User: What is the target?

Advisor: It is excinuclease ABC subunit B from Pseudoalteromonas, possibly just one domain of it.

User: The target sequence is: MKHLLMSLCIIYLLSACKDQQEQQSTATQQSQEAIAQQSLTAYEGLAWKVLTSLQAESDQLMVKEAIDSLIHSSESLFLAMKTQLPECEASLLVMADYMSKMKATKSTPMELTPTLPDFTEPRCYHAQQLLLNSLAVFAIAEQAAMTEQDYHQAKLKMIDSIARIKQLN

The starting minibinder, 64 residues long, is: QEKELAERFIKFFTYDELEEMLQEAISRFDEFSRGGGNENERTFLLYIMSFLIEMLEILKEREQ

In silico complex, binder last:
């Protein structure tokens, strides 16, 4: 008699915990998807601003400011994309950590270049190339003076990035 | 969708710049073919080359 009552209480408690976890997980997933899409849209907008700064007779300071803003957005982008690209989680965490360290130290990215995993998944590789392209443009813009060839190479990097962003949508 | 992106991009480049970018993409594609680079990068380079060719065709058509 007493054993049956204790068993029913245990079963009831387990059911209540399950329902709470399931409901919480669904809401978190929807919120994380919205954040990821917002982060990608913001990153794309900043990528277009970098391209615009390269096209005009803008001075190098305007290019530096535009690429700094793009890089500043990169940590948030890579962290937010984990929910949409779970197969890329290890790479996204490495890239987000690298961007966080770059922001904090103001060091050149060459001294802190991360070891990036080799992936066969196309979207993981595309996300990885966004990092590499932004570092290439940053390095170009940090030179004493950008040449005409430097502006051309930076434009190529930015068209490549924008095309890869479309592959991630 | 890709037409819309192409038309936006051609506003940032001259014909000569796009032609130079295409030559660079071809050179990188050839390098990956010889050096055994990443297959995903090779596939993407084919996409980029096709995209640059489309932009060059748009500019040529406007020249008439």
């Amino acid at each position: 008699m007493k054993h049956l009552l204790m068993s029913l209480c245990i079963i009831y408690l387990l059911s209540a915990c399950k329902d709470q976890q399931e409901q919480q997980s669904t809401a978190t997933q929807q919120s994380q998807e919205a954040i990821a899409q917002q982060s990608l849209t913001a990153y794309e907008g900043l990528a277009w601003k970098v391209l615009t700064s390269l096209q005009a007779e803008s001075d190098q300071l305007m290019v530096k400011e535009a690429i700094d803003s793009l890089i500043h957005s990169s940590e948030s982008l890579f962290l937010a994309m984990k929910t949409q690209l779970p197969e890329c989680e290890a790479s996204l965490l490495v890239m987000a950590d690298y961007m966080s360290k770059m922001k904090a130290t103001k060091s050149t990215p060459m001294e802190l270049t991360p070891t990036l995993p080799d992936f066969t998944e196309p979207r993981c590789y595309h996300a990885q190339q966004l990092l590499l392209n932004s570092l290439a443009v940053f390095a170009i813009a940090e030179q004493a003076a950008m040449t005409e060839q430097d502006y051309h190479q930076a434009k190529l990097k930015m068209i490549d990035s924008i095309a890869r962003i479309k592959q991630l949508n | 969708q890709e037409k819309e992106l192409a038309e936006r991009f051609i506003k940032f480049f001259t014909y000569d710049e796009l032609e130079e970018m295409l030559q660079e993409a071809i050179s990188r594609f050839d390098e990956f073919s010889r050096g055994g680079g990443n297959e995903n990068e090779r596939t993407f380079l084919l996409y980029i080359m096709s995209f640059l060719i489309e932009m060059l065709e748009i500019l040529k058509e406007r020249e008439q």

Where is the site?

Advisor: It spans the target's helical stretches Trp48 to Gln55, Pro122 to His126 and His152 to Gln167, plus the loop from Asp118 to Glu121. All structures and outcomes here are computed, not measured in an assay.

User: With p.Phe51Leu in the binder, is the complex predicted to be more or less stable?

Advisor: Far more stable. The starting design has no reliable pose, whereas this one docks with its Leu51, in helix 3, grazing target Ala163. So slight a contact suggests that the benefit lies in removing an awkward ring. This design becomes the running best.

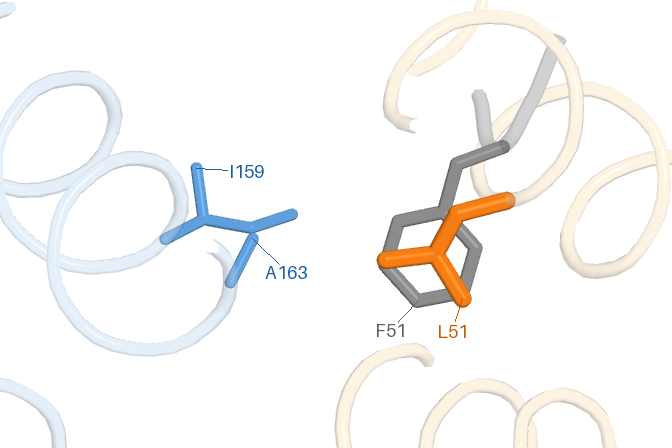
The mutation p.Phe51Leu near target Ile159 and Ala163, with the old side chain gray, the new one orange and target residues blue. These views use one predicted model apiece and draw its polar contacts as dashes; only those that persist from model to model count as bonds in the text.

User: Is p.Arg8Ile expected to keep, gain or lose binding?

Advisor: It is likely to lose a great deal. Either side chain, in helix 1, rests against target Trp48, but binder Met55 loses its packing on target Ile159. Isoleucine branches close to the backbone, which may disturb how the helix sits.

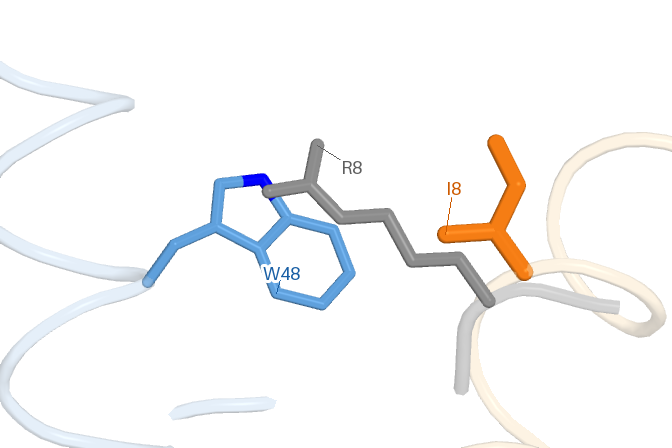
The mutation p.Arg8Ile beside target Trp48.

User: Which is predicted to bind more tightly, the running best or a design with p.Arg8Leu, p.Phe44Trp and p.Leu52Glu?

Advisor: Neither; they look equivalent. Binder Leu8 still lies on target Trp48. In helix 3, binder Trp44 keeps the phenylalanine's contacts with target His126, Asp160, Ala163, Arg164 and Gln167, adding a hydrogen bond to Asp160. Binder Glu52 brushes target Leu156 instead of Ile159. Elsewhere, binder Leu5 and Met21 change partners and binder Asn38 leaves target Tyr125. Gains and losses may cancel, and the running best stays.

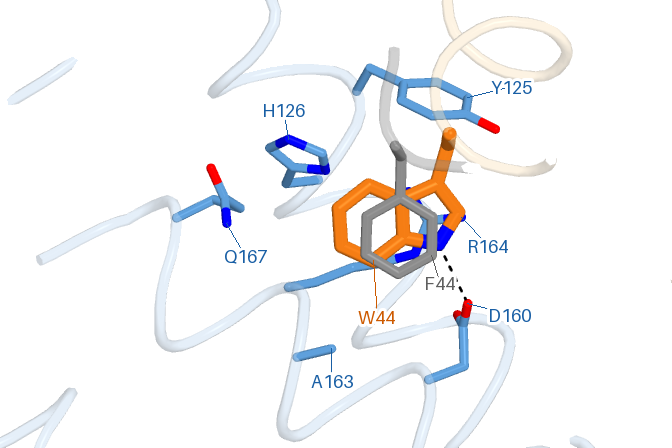
The mutation p.Phe44Trp among target Tyr125, His126, Asp160, Ala163, Arg164 and Gln167.

User: Would p.Phe9Met, p.Glu24Leu and p.Tyr47Phe together raise or lower the complex's predicted stability?

Advisor: They lower it sharply. Binder Met9 keeps target Trp48, Ile159 and Ile162 but loses target Leu51. Binder Phe47, lacking the hydroxyl, keeps target Ala163 but loses Gln167, while binder position 24 still only skims target Leu156. The hydrogen bond from binder Glu41 to target Tyr125 also goes, as does binder Met55's packing. No single mutation can be blamed.

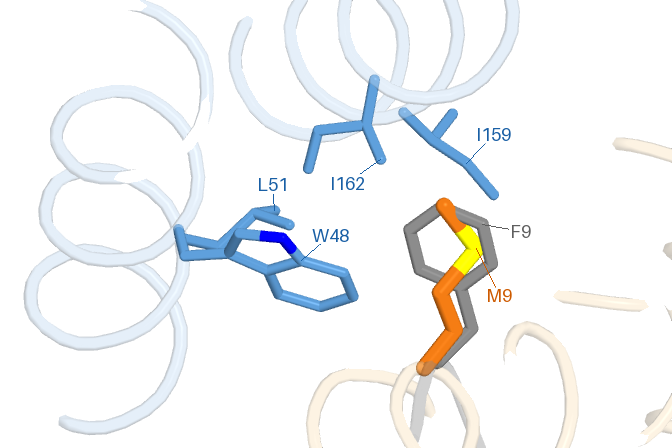
The mutation p.Phe9Met with target Trp48, Leu51, Ile159 and Ile162.

User: Should p.Glu20Asn keep, gain or lose binding?

Advisor: It is likely to keep it. Binder Glu20, in helix 2, hydrogen-bonds to target His152, while asparagine makes no lasting contact. That bond appears dispensable, and the running best is unchanged.

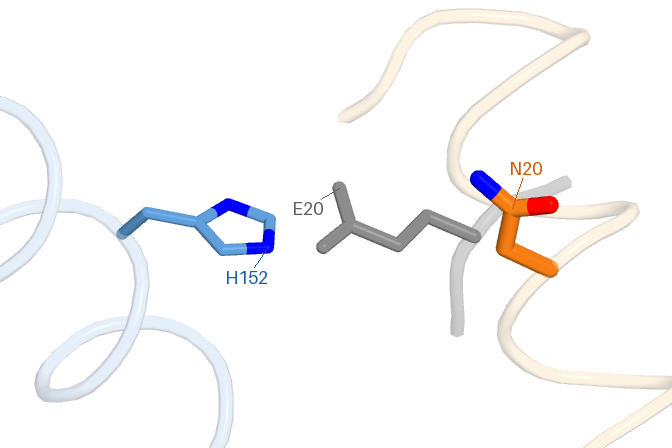
The mutation p.Glu20Asn near target His152.

User: Compare p.Glu17Val with the running best: which is predicted to bind more tightly?

Advisor: The running best, by far. Binder Glu17, also in helix 2, packs against and hydrogen-bonds to target His152, and forms a salt bridge with target Lys155. Valine offers neither the charge nor the hydrogen bond, which probably explains why no dependable pose remains.

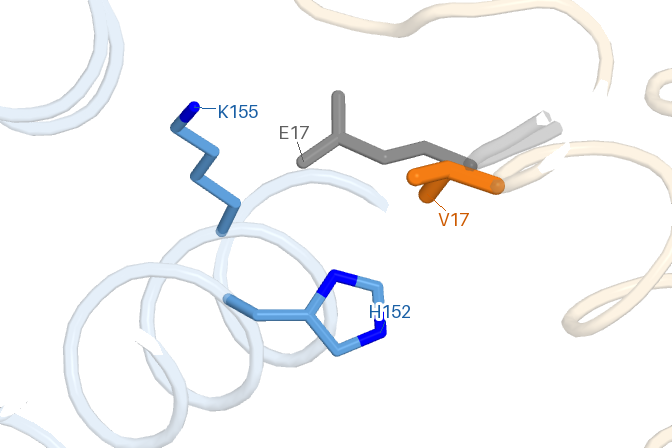
The mutation p.Glu17Val with target His152 and Lys155.

User: If p.Phe12Trp goes in, is the modelled complex more or less stable?

Advisor: Much less stable. Binder Phe12, in helix 1, nestles against target Trp48, Leu51, Thr52 and Gln55, with a backbone hydrogen bond to target Lys155. With tryptophan the binder finds no clear placement, suggesting that the larger ring does not fit.

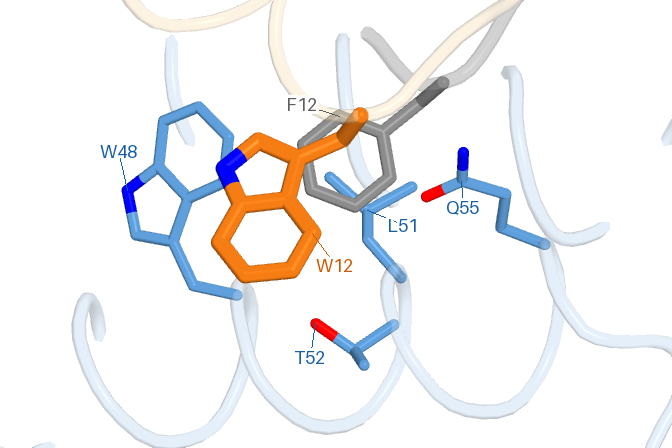
The mutation p.Phe12Trp among target Trp48, Leu51, Thr52 and Gln55.

User: What is the forecast for binding with p.Phe13Gln, p.Glu17Asp and p.Phe44Lys?

Advisor: A large predicted loss, with no settled pose. Binder Phe13, in a loop, packs on target Lys155 and Ile159, and glutamine is a polar substitute. Aspartate shortens the binder's reach toward target Lys155, and lysine replaces a ring with a positive charge near target Arg164. Any of these could contribute.

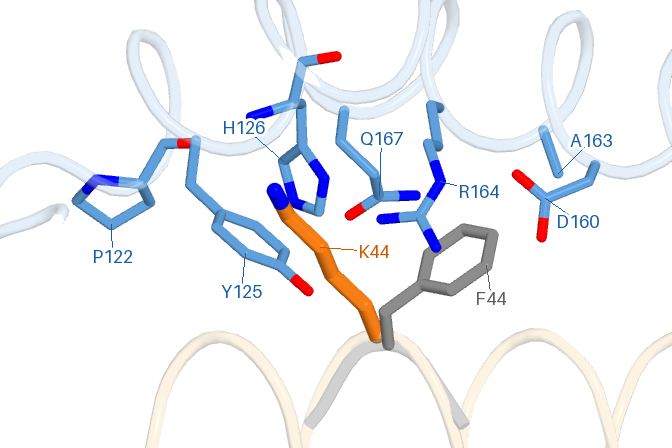
The mutation p.Phe44Lys, laid onto the earlier design's pose, with target Pro122, Tyr125, His126, Asp160, Ala163, Arg164 and Gln167.

User: Which should bind more tightly, the running best or a design with p.Phe9Leu, p.Lys11Asp and p.Leu18Val?

Advisor: The new design, by prediction. Binder Leu9 keeps target Trp48 and Ile159 but gives up target Leu51 and Ile162. Binder Asp11 only brushes target Gln55, where lysine made a backbone hydrogen bond, and binder position 18 has no stable contact either way. These contacts do not explain the gain, and no mutation is isolated. All three carry forward into the running best.

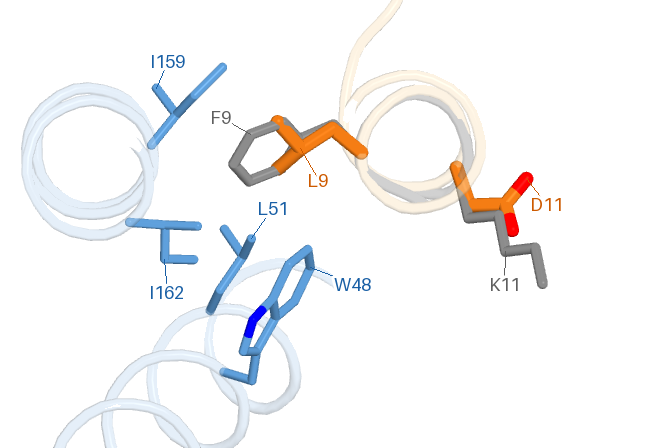
The mutations p.Phe9Leu and p.Lys11Asp, with target Trp48, Leu51, Ile159 and Ile162.

User: With p.Phe13Asn, p.Glu17Arg and p.Glu41Asp, is the computed complex more or less stable?

Advisor: Far less stable, and its pose is uncertain. The binder loses the ring lying on target Ile159, and its Arg17 would face the like charge of target Lys155. Binder Glu41, which links to target Tyr125 and Arg164, is shortened too. Their separate costs are unknown.

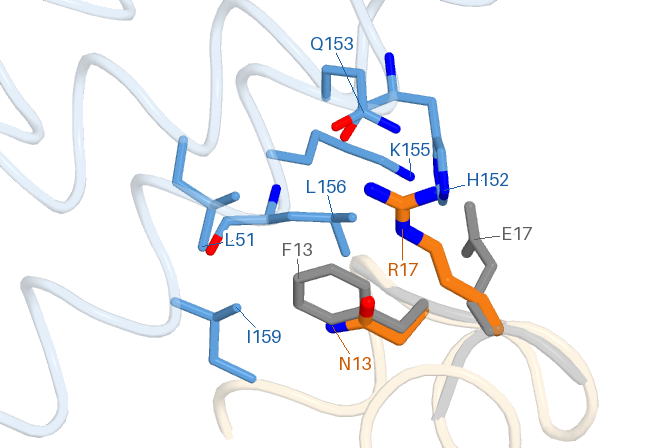
The mutations p.Phe13Asn and p.Glu17Arg, laid onto the earlier design's pose, with target Leu51, His152, Gln153, Lys155, Leu156 and Ile159.

User: Is p.Phe12Gly expected to keep, gain or lose binding?

Advisor: It is likely to lose heavily. Of the ring's partners, glycine retains only a faint touch on target Gln55. Binder Glu17 leaves target His152 and binder Met55 leaves target Ile159. Binder Met21 picks up target His152 and Lys155, while binder Arg8 nears the like-charged target Lys166. The ring seems to hold the wider interface in register.

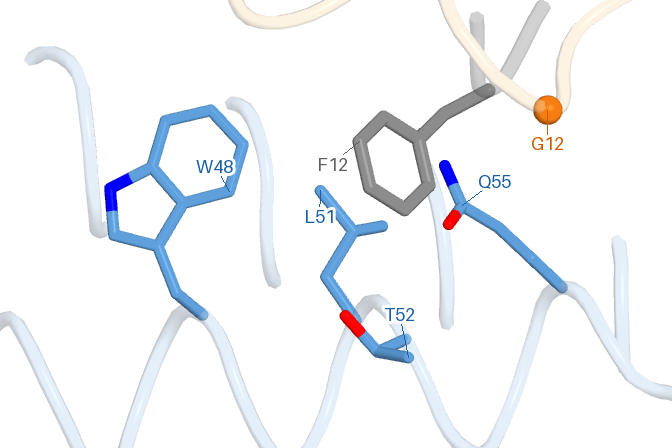
The mutation p.Phe12Gly with target Trp48, Leu51, Thr52 and Gln55.

User: How does a design with p.Phe12Met, p.Glu41Lys and p.Phe44Met compare with the running best?

Advisor: The running best is predicted to bind far more tightly, and the variant has no trustworthy pose. Flexible methionines replace two well-packed rings, and the binder's salt bridge to target Arg164 gives way to a potential repulsion. The blame cannot be divided.

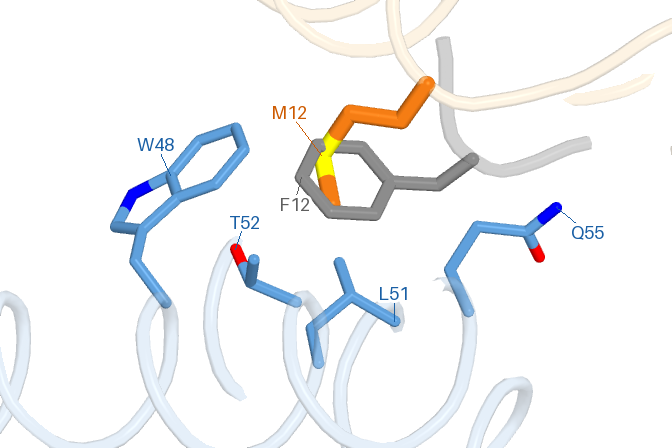
The mutation p.Phe12Met with target Trp48, Leu51, Thr52 and Gln55.

User: Does p.Arg8Lys make the predicted complex more or less stable?

Advisor: About equally stable, so the running best stays. Lysine lies against target Trp48 as arginine does. Since leucine is also tolerated, albeit alongside other mutations, avoiding a branch next to the backbone may matter more here than charge.

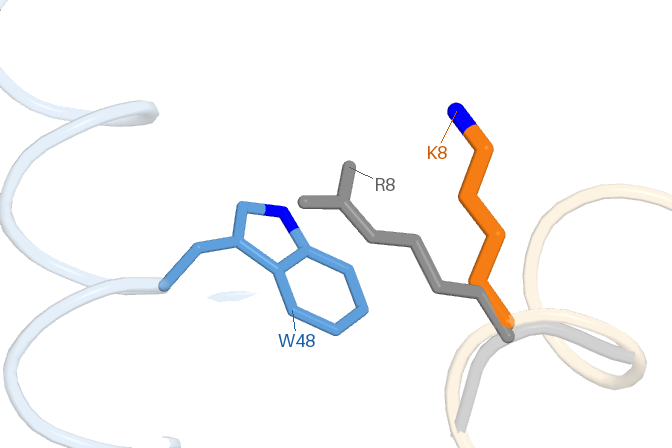
The mutation p.Arg8Lys beside target Trp48.

User: Are p.Leu5Ile, p.Phe12Trp and p.Asn38Arg together expected to keep, gain or lose binding?

Advisor: A large loss is likely, with no convincing pose. In the running best, binder Leu5 packs on target Trp48 and Lys166, and binder Asn38 on target Tyr125. Because p.Phe12Trp alone unsettles an earlier design, this says little about the other two mutations.

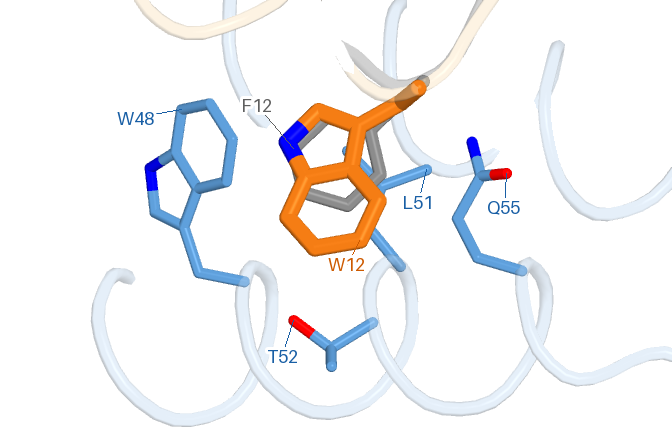
The mutation p.Phe12Trp with target Trp48, Leu51, Thr52 and Gln55.

User: Between p.Ile26Glu and the running best, which is predicted to bind more tightly?

Advisor: The p.Ile26Glu design, which becomes the running best. Neither side chain at this helix 2 position makes steady contact with the target, but binder Asn38 gains a hydrogen bond to the backbone of target Phe119. The effect looks indirect, perhaps a small adjustment of the binder's loop.

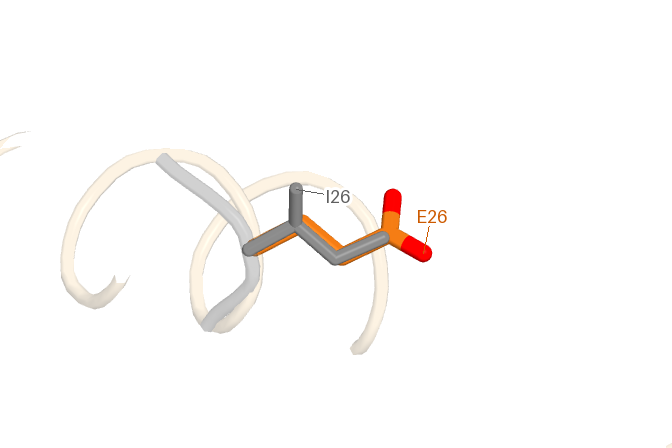
The mutation p.Ile26Glu, with no target residue close enough to be drawn.

User: With p.Glu41Asp alone, is the modelled complex more or less stable?

Advisor: Less stable. Binder Glu41, in helix 3, packs on and hydrogen-bonds to target Tyr125 and forms a salt bridge with target Arg164. Aspartate only grazes that tyrosine, and binder Asn38 loses its hydrogen bonds to target Asp118 and Phe119. The charge is unchanged, so reach probably matters.

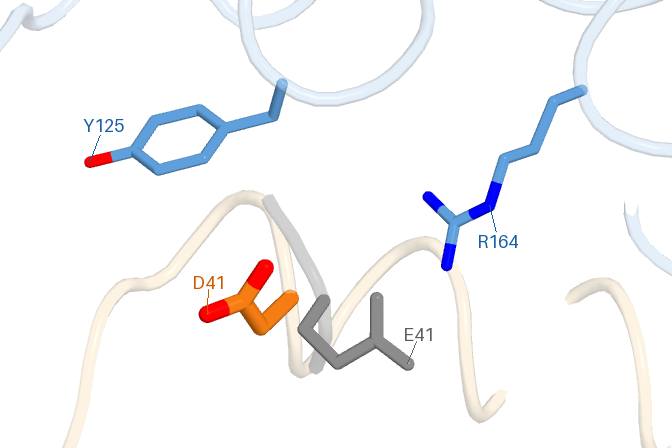
The mutation p.Glu41Asp with target Tyr125 and Arg164.

User: Which design is best overall?

Advisor: The one carrying p.Phe9Leu, p.Lys11Asp, p.Leu18Val, p.Ile26Glu and p.Phe51Leu. It has a confidently modelled interface and is predicted to bind far better than the start.

Its sequence is: QEKELAERLIDFFTYDEVEEMLQEAESRFDEFSRGGGNENERTFLLYIMSLLIEMLEILKEREQ

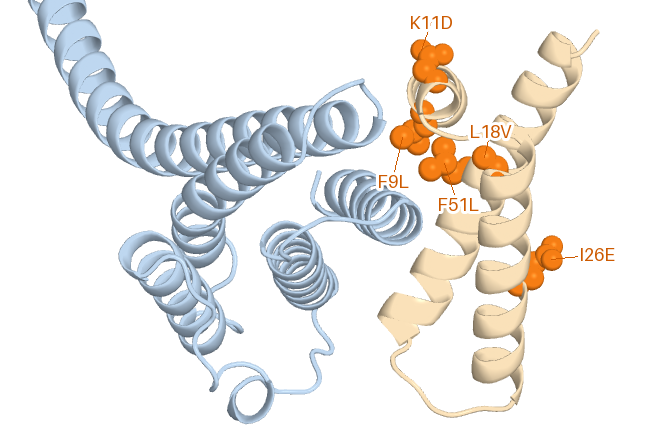
The whole final complex, with the target pale blue, the binder pale orange and side chains that differ from the start as orange spheres.

User: What does this target want from a binder?

Advisor: The predictions favor a hydrophobic center with long acidic side chains on either side. Binder Phe12 sits against target Trp48 and Leu51, supported by binder Leu5, Leu9 and Phe13 and by arginine or lysine at position 8. Binder Met21 and Met55 help cover target Ile159. Binder Phe44 and Tyr47 lie over target Ala163 and Gln167, though mutations at those positions never come alone.

Binder Glu17 pairs with target His152 and Lys155, and binder Glu41 with target Tyr125 and Arg164, while binder Asn38 and Asn40 hydrogen-bond to the target's loop. Leucine is favored at binder position 51, and glutamate at 26 despite lying off the interface.

In the binder, the predictions argue against phenylalanine at 51, isoleucine at 8, enlarging or removing the ring at 12, losing the acid at 17 and shortening it at 41.